User: The target is a HEAT repeat domain-containing protein from Rhodospirillales: MMARNNSLDSVEKARLLRGLAFRVHRKQPCPEALAEMLGEESRGGRHRIFSAALDLISEEGVLPALQAIDLIGDEAAAIMAAVLDANDHRLLSAALGRLADHIERTA

The starting binder is a nanobody: QLQLVESGGGLVQAGGSLRLSCTASGSTKYMGWFRQGPGKEREFVASIVWSSGSTYYVDSVKGRFTISRDNAKNTLYLQMNSLKSEDTAVYYCAAALDLLSLGDFHWGKGTRVTVSS

Backbone model:
Amino acid sequence: MMARNNSLDSVEKARLLRGLAFRVHRKQPCPEALAEMLGEESRGGRHRIFSAALDLISEEGVLPALQAIDLIGDEAAAIMAAVLDANDHRLLSAALGRLADHIERTA
Amino acid sequence: QLQLVESGGGLVQAGGSLRLSCTASGSTKYMGWFRQGPGKEREFVASIVWSSGSTYYVDSVKGRFTISRDNAKNTLYLQMNSLKSEDTAVYYCAAALDLLSLGDFHWGKGTRVTVSS
């Protein structure tokens, strides 16, 4: 099994989450911001792990896409659903930053 | 320290109903139910944002389970109807003091639900 070639490490996960938090803080709609970031990452040679998440953004939404690339675990996803439903870009940006911090703390 | 006390679990036949309760010793902003079946990882069941009353459910329980709250008593409820054997689990009450906690839950001891055929 070649897991490392097809998975993100904790530094990469945190970078993606912080990049998303920055875009959301500047009021880019989260689905657009995530799609743009994953599109750029896909062109960087990890097409397989990002293509499923890209499809999920349009078909299922942001949260399933984040779960598909393991940016968020099941317990945090429960709260993130409430954060997304709040429709508050500052709250969402803060939550994404805290998620990145958590990933680095537990790496 | 926040304390969570669950009750209401028990043995019930498939198709039956149970109501779980969880009382919190202080204010919280997010409360929910998780469950852990035999040999499985703990999974989300349902939750409520305390201020707005917004509710969220895992798909497998939608239409069968109803989460609700009593603000005056700091008590969370889970009404479980049309129970199935796959609902057999220890049910845990969980609370977060704010929405930025992101899964750093306070946990109850759990209450066991066994659904027999």

Where do they meet?

Expert: The nanobody covers a mostly helical site, where the target's Ala78, Ile79, Ala82, Leu91 and Ala95 offer a nonpolar surface alongside its charged Glu75, Asp85 and Arg98. Numbering runs sequentially along each chain, without an antibody scheme. All structures, and every verdict on binding, come from computation rather than measurement.

User: What does Leu99Tyr do as a first step?

Expert: Binder Leu99 rests against target Ile79. With tyrosine, computed binding goes down sharply, and no reliable pose emerges. The ring is probably too bulky here, and the start remains the baseline.

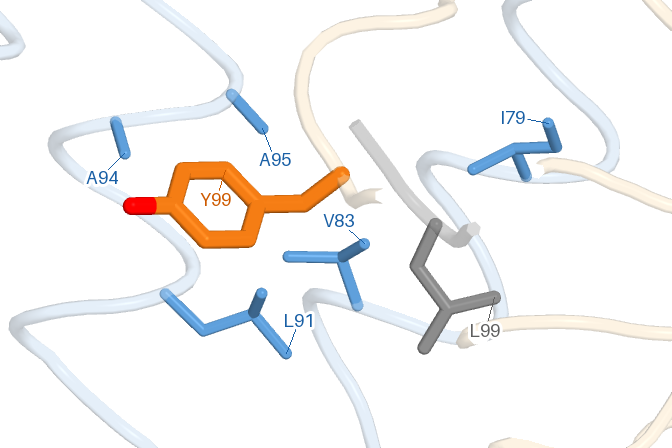
Leu99Tyr near target Ile79 and Leu91, with the old side chain gray, the new one orange and target residues blue. Throughout, dashed lines are the polar contacts of just the one model drawn; the text counts only contacts that most of the models share.

User: And Leu102Val?

Expert: Binder Leu102 touches target Ile79, Ala95 and Leu99. Computed binding goes up, making this the baseline. Valine meets target Ile79, Arg98 and Leu99, while the binder's own Leu99 reaches target Leu91. A shorter side chain may let the loop settle differently.

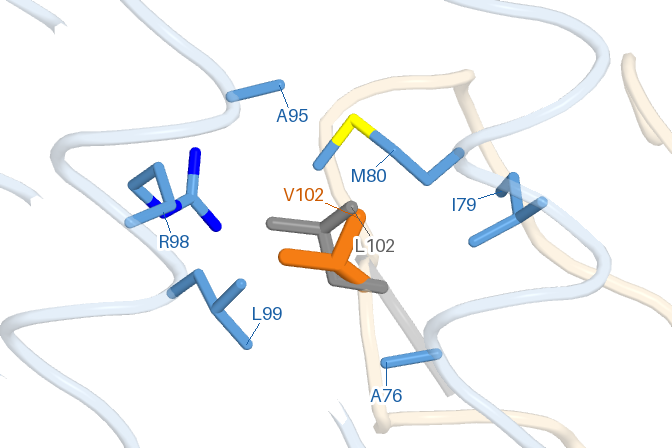
Leu102Val among target Ile79, Ala95, Arg98 and Leu99.

User: What about Asp104Gly?

Expert: Binder Asp104 only grazes target Arg105. Computed binding goes down steeply, leaving no dependable pose. Glycine may loosen the loop or forfeit a charge attraction.

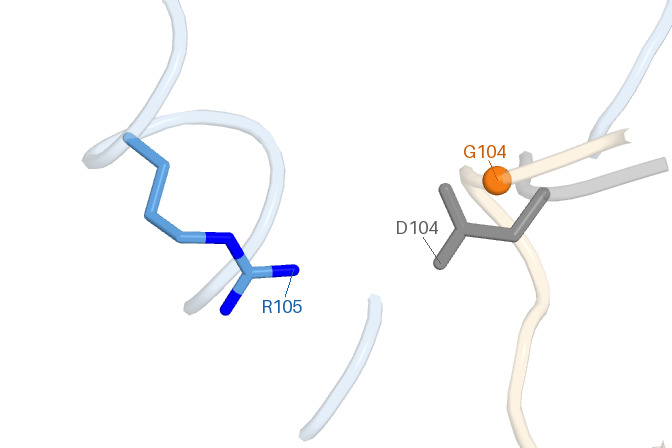
Asp104Gly beside target Arg105.

User: How does Ser54Lys + Phe105Tyr fare?

Expert: Binder Ser54 brushes target Asp85, and Phe105 lies against target Glu75 and Ile79. The pair sends computed binding up, and both join the baseline. Lys54 forms a salt bridge with Asp85, while Tyr105 keeps the ring's packing and hydrogen-bonds to the backbone of Glu75 and Ile79. Binder Val102 loses target Leu99. Either edit could account for the gain.

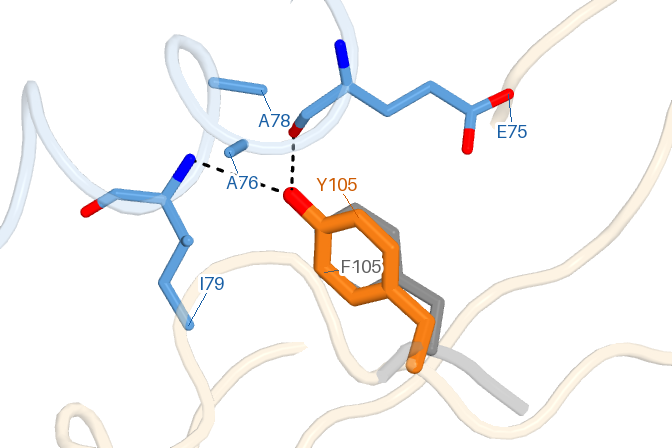
Phe105Tyr with target Glu75 and Ile79.

User: And Tyr56Asp + Tyr105Arg?

Expert: Binder Tyr56 covers target Ala81, Ala82 and Asp85, hydrogen-bonding to the last, and Tyr105 holds target Glu75 and Ile79. Computed binding goes far down, with no trustworthy pose. Lost aromatic packing or an acid facing Asp85 could be responsible, but the edits cannot be separated.

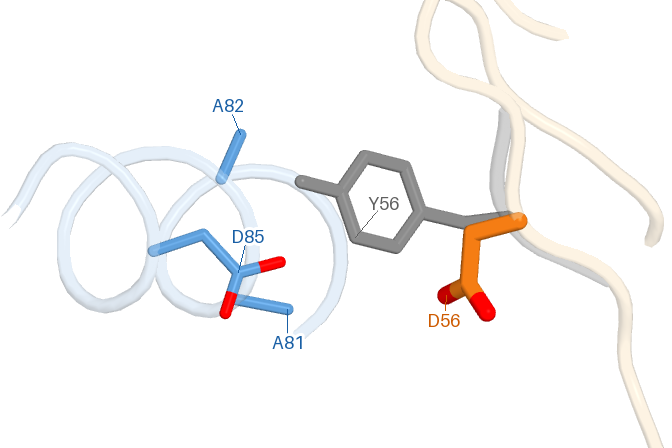
Tyr56Asp, laid onto the earlier pose, near target Ala81, Ala82 and Asp85.

User: What happens with Gly103Phe?

Expert: Binder Gly103 skims target Ala76, Ile79 and His102. Here computed binding goes down. The ring contacts target Ile79, Leu99 and His102, but the pose shifts and binder Tyr30 loses its hydrogen bond to target Ala78. Making room for the ring seems to cost more than it returns.

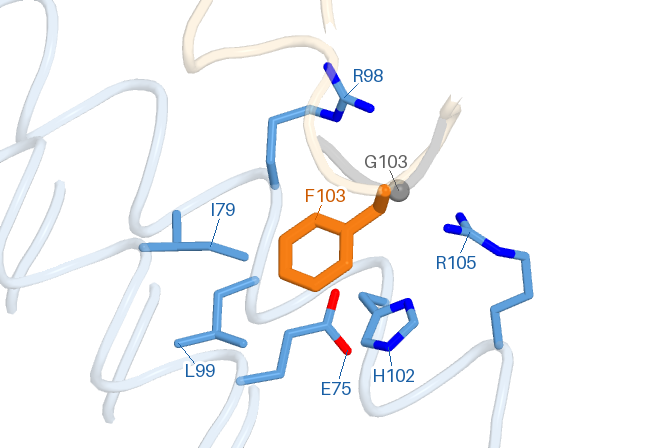
Gly103Phe near target Ile79, Leu99 and His102, with the old binder laid onto the new pose.

User: And Tyr30Leu?

Expert: Binder Tyr30 bonds to the backbone of target Ala78 and leans on target Ile79 and Ala82. Computed binding goes down a long way. Leucine scarcely reaches those residues, and binder Leu99 loses Ile79. Despite new contacts elsewhere, tyrosine's reach and hydroxyl appear hard to replace.

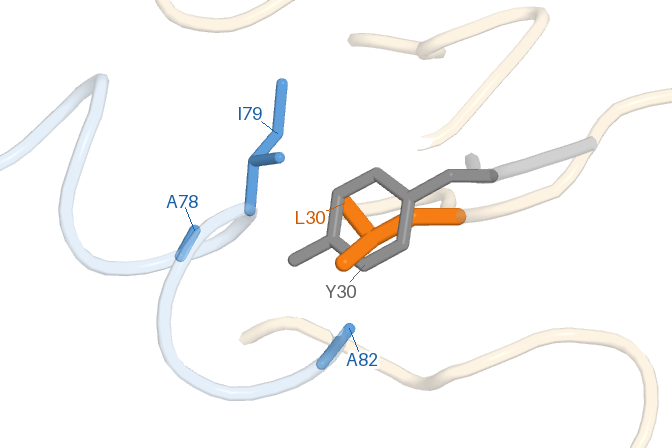
Tyr30Leu beside target Ala78, Ile79 and Ala82.

User: What does Val102Leu do on this baseline?

Expert: Binder Val102 now touches target Ala76, Ile79, Met80 and Ala95. Computed binding holds about level, so valine stays. Leucine meets target Ile79, Ala95, Arg98 and Leu99. The backbone of binder Leu100 gains a hydrogen bond to Arg98, while binder Tyr105 loses its bond to Ile79. Valine's earlier advantage may depend on its surroundings.

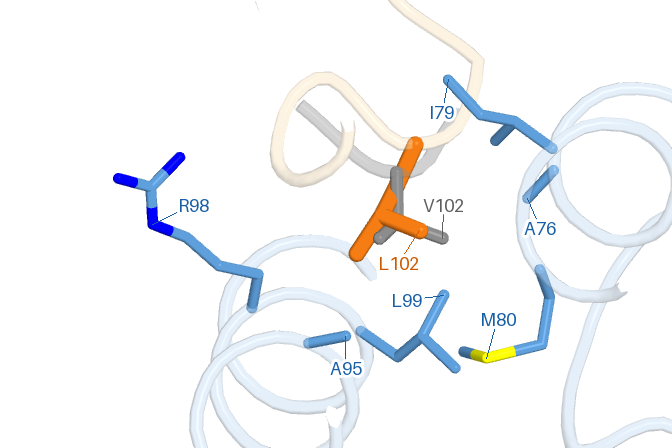
Val102Leu among target Ile79, Met80, Ala95 and Leu99.

User: How about Ala96Tyr + Val102Phe?

Expert: Binder Ala96 just reaches target Ile79, and Val102 sits between target Ile79 and Ala95. Together the edits drive computed binding sharply down, and the pose becomes uncertain. Either ring might overcrowd the space around Ile79.

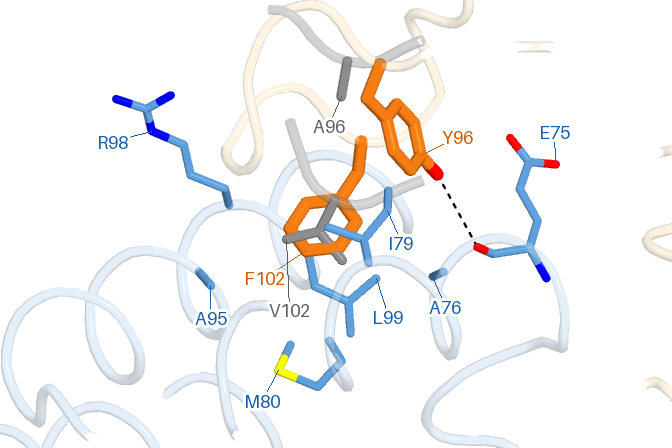
Ala96Tyr + Val102Phe around target Ile79, Met80 and Ala95.

User: And Leu100Arg + Tyr105Phe?

Expert: Binder Leu100 lies on target Leu91, Ala94 and Ala95, while Tyr105 bonds to the target backbone. Computed binding goes down heavily, without a credible pose. Arginine may be repelled by target Arg98, and phenylalanine lacks the bonding hydroxyl, but this step isolates neither effect.

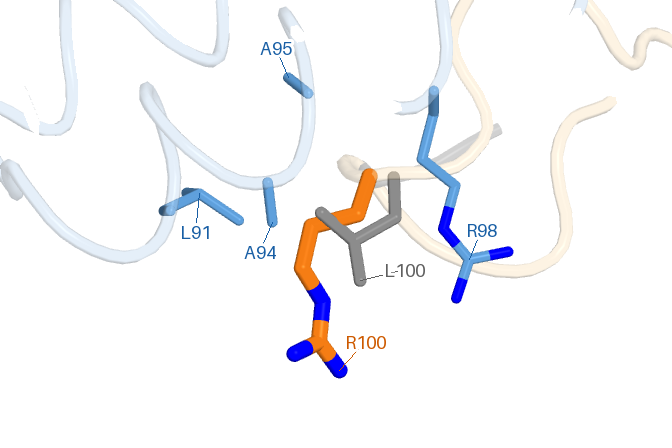
Leu100Arg near target Leu91, Ala94, Ala95 and Arg98.

User: What about Ala96Met?

Expert: Binder Ala96 has only glancing contact with target Ile79. With methionine, computed binding goes far down. It presses on Ile79, but binder Tyr30 loses its bond to target Ala78, and binder Arg42 its salt bridge to target Glu75. The extra bulk probably disturbs its neighbours.

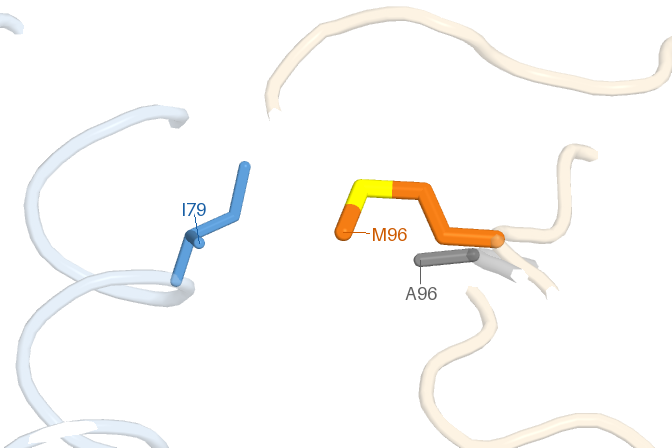
Ala96Met beside target Ile79.

User: And Val49Thr?

Expert: Binder Val49 lightly touches target Ala82. Computed binding goes down. Threonine's contact is similarly faint, and binder Phe34 loses target Ala78. A polar group may suit this spot poorly.

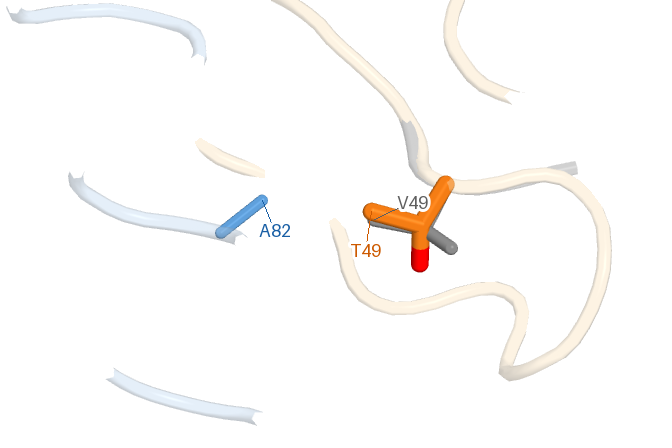
Val49Thr beside target Ala82.

User: How does Val49Ile compare?

Expert: Starting again from valine's light contact with target Ala82, computed binding goes down. Isoleucine sits more firmly on Ala82, and binder Val102 gains target Leu99, so the contacts do not explain the decline.

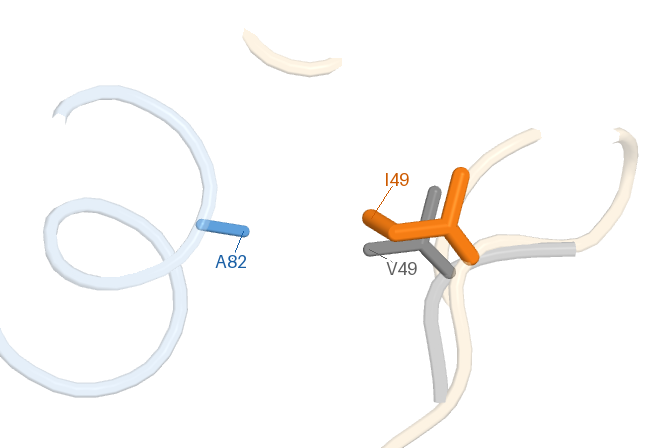
Val49Ile beside target Ala82.

User: What does Ser101Gly do?

Expert: Binder Ser101 hardly meets target Ile79. Computed binding is essentially unchanged, and serine stays. Glycine is equally peripheral. Binder Val102 gains target Leu99 while Lys54 loses its salt bridge to target Asp85, changes that may offset each other.

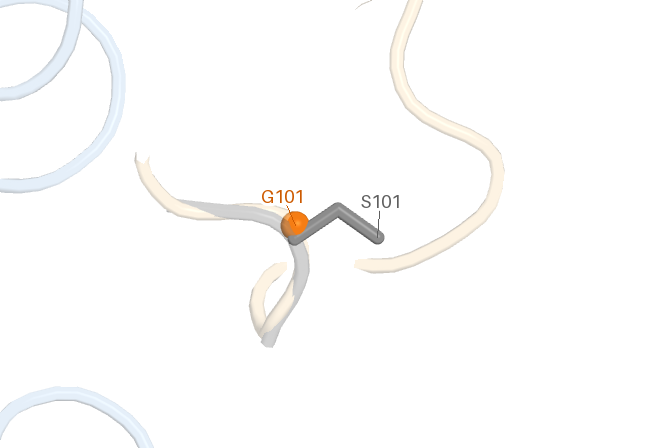
Ser101Gly, with no target residue close enough to draw.

User: And Tyr30Leu + Ser101Ile?

Expert: Binder Tyr30 engages target Ala78, Ile79 and Ala82, while Ser101 grazes Ile79. Computed binding goes down steeply. Leu30 touches Ala78 and Ile79 without a hydrogen bond, Ile101 remains marginal, and binder Val102 loses target Ile79 and Met80. Tyr30Leu causes a large drop alone, so it probably suffices here.

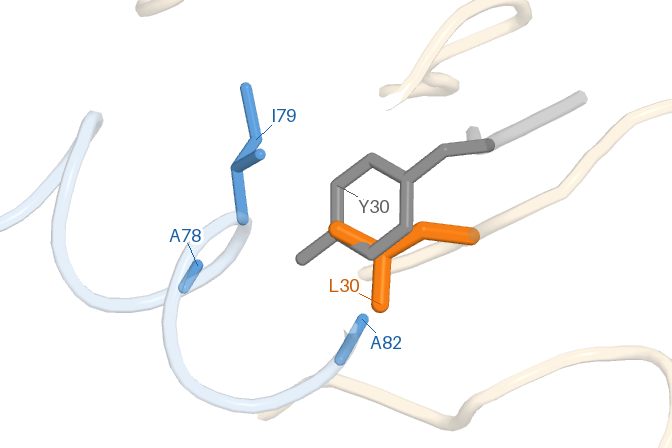
Tyr30Leu near target Ala78, Ile79 and Ala82.

User: What about Leu100Asp?

Expert: Binder Leu100 contacts target Leu91, Ala94 and Ala95. Computed binding goes up, and the edit enters the baseline. Aspartate gives up Leu91, keeps the alanines and forms a salt bridge with target Arg98, a likely source of the gain. Binder Tyr30 adds a hydrogen bond to the backbone of target Ile79, and the backbone of binder Gly103 bonds to target His102.

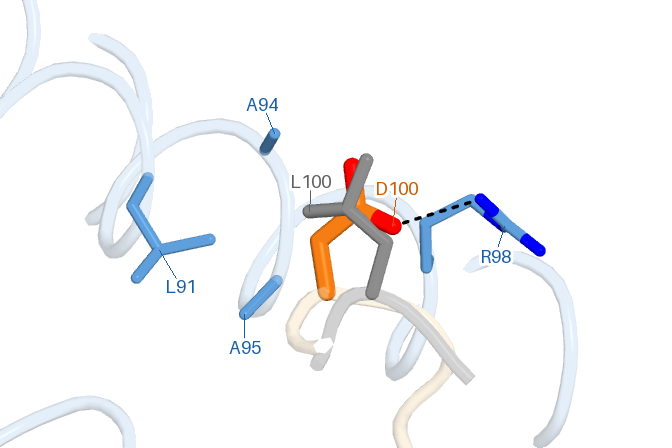
Leu100Asp near target Ala94, Ala95 and Arg98.

User: Which design ranks best overall?

Expert: The one carrying Ser54Lys + Leu100Asp + Leu102Val + Phe105Tyr. Its computed binding is far above the start's, and its interface is confidently predicted.

Its sequence is: QLQLVESGGGLVQAGGSLRLSCTASGSTKYMGWFRQGPGKEREFVASIVWSSGKTYYVDSVKGRFTISRDNAKNTLYLQMNSLKSEDTAVYYCAAALDLDSVGDYHWGKGTRVTVSS

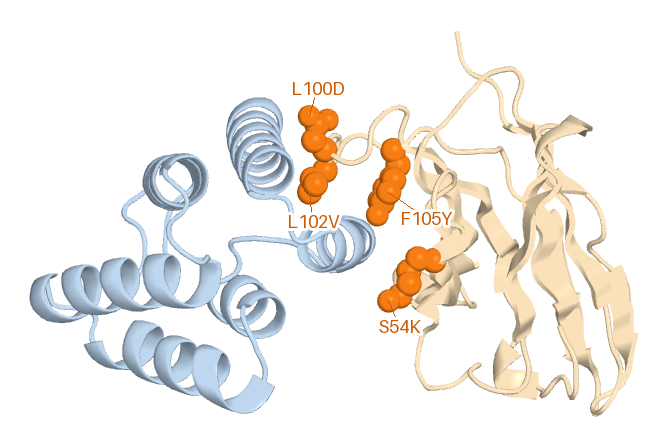
The final complex, with the target pale blue, the binder pale orange and side chains that differ from the start as orange spheres.

User: What does this target want from a binder?

Expert: The predictions favor snug packing around target Ile79, supplied by binder Tyr30, Leu99, Val102 and Tyr105, with both tyrosines also bonding to the target backbone. Leucine can serve at 102 too. Binder Phe34, Phe44 and Trp107 cover target Glu75 and Ala78, while binder Tyr56 spans target Ala82 and Asp85.

Around that core, they favor complementary charges: binder Arg42, Lys54, Asp100 and Asp104 face target Glu75, Asp85, Arg98 and Arg105, respectively. Single edits support the two aspartates, whereas Lys54 and Tyr105 show their benefit only as a pair.

They also favor keeping binder Ala96 and Gly103 small and retaining Val49. The things to avoid are added bulk near target Ile79, loss of the interface tyrosines, glycine at binder position 104 and probably a positive charge facing target Arg98.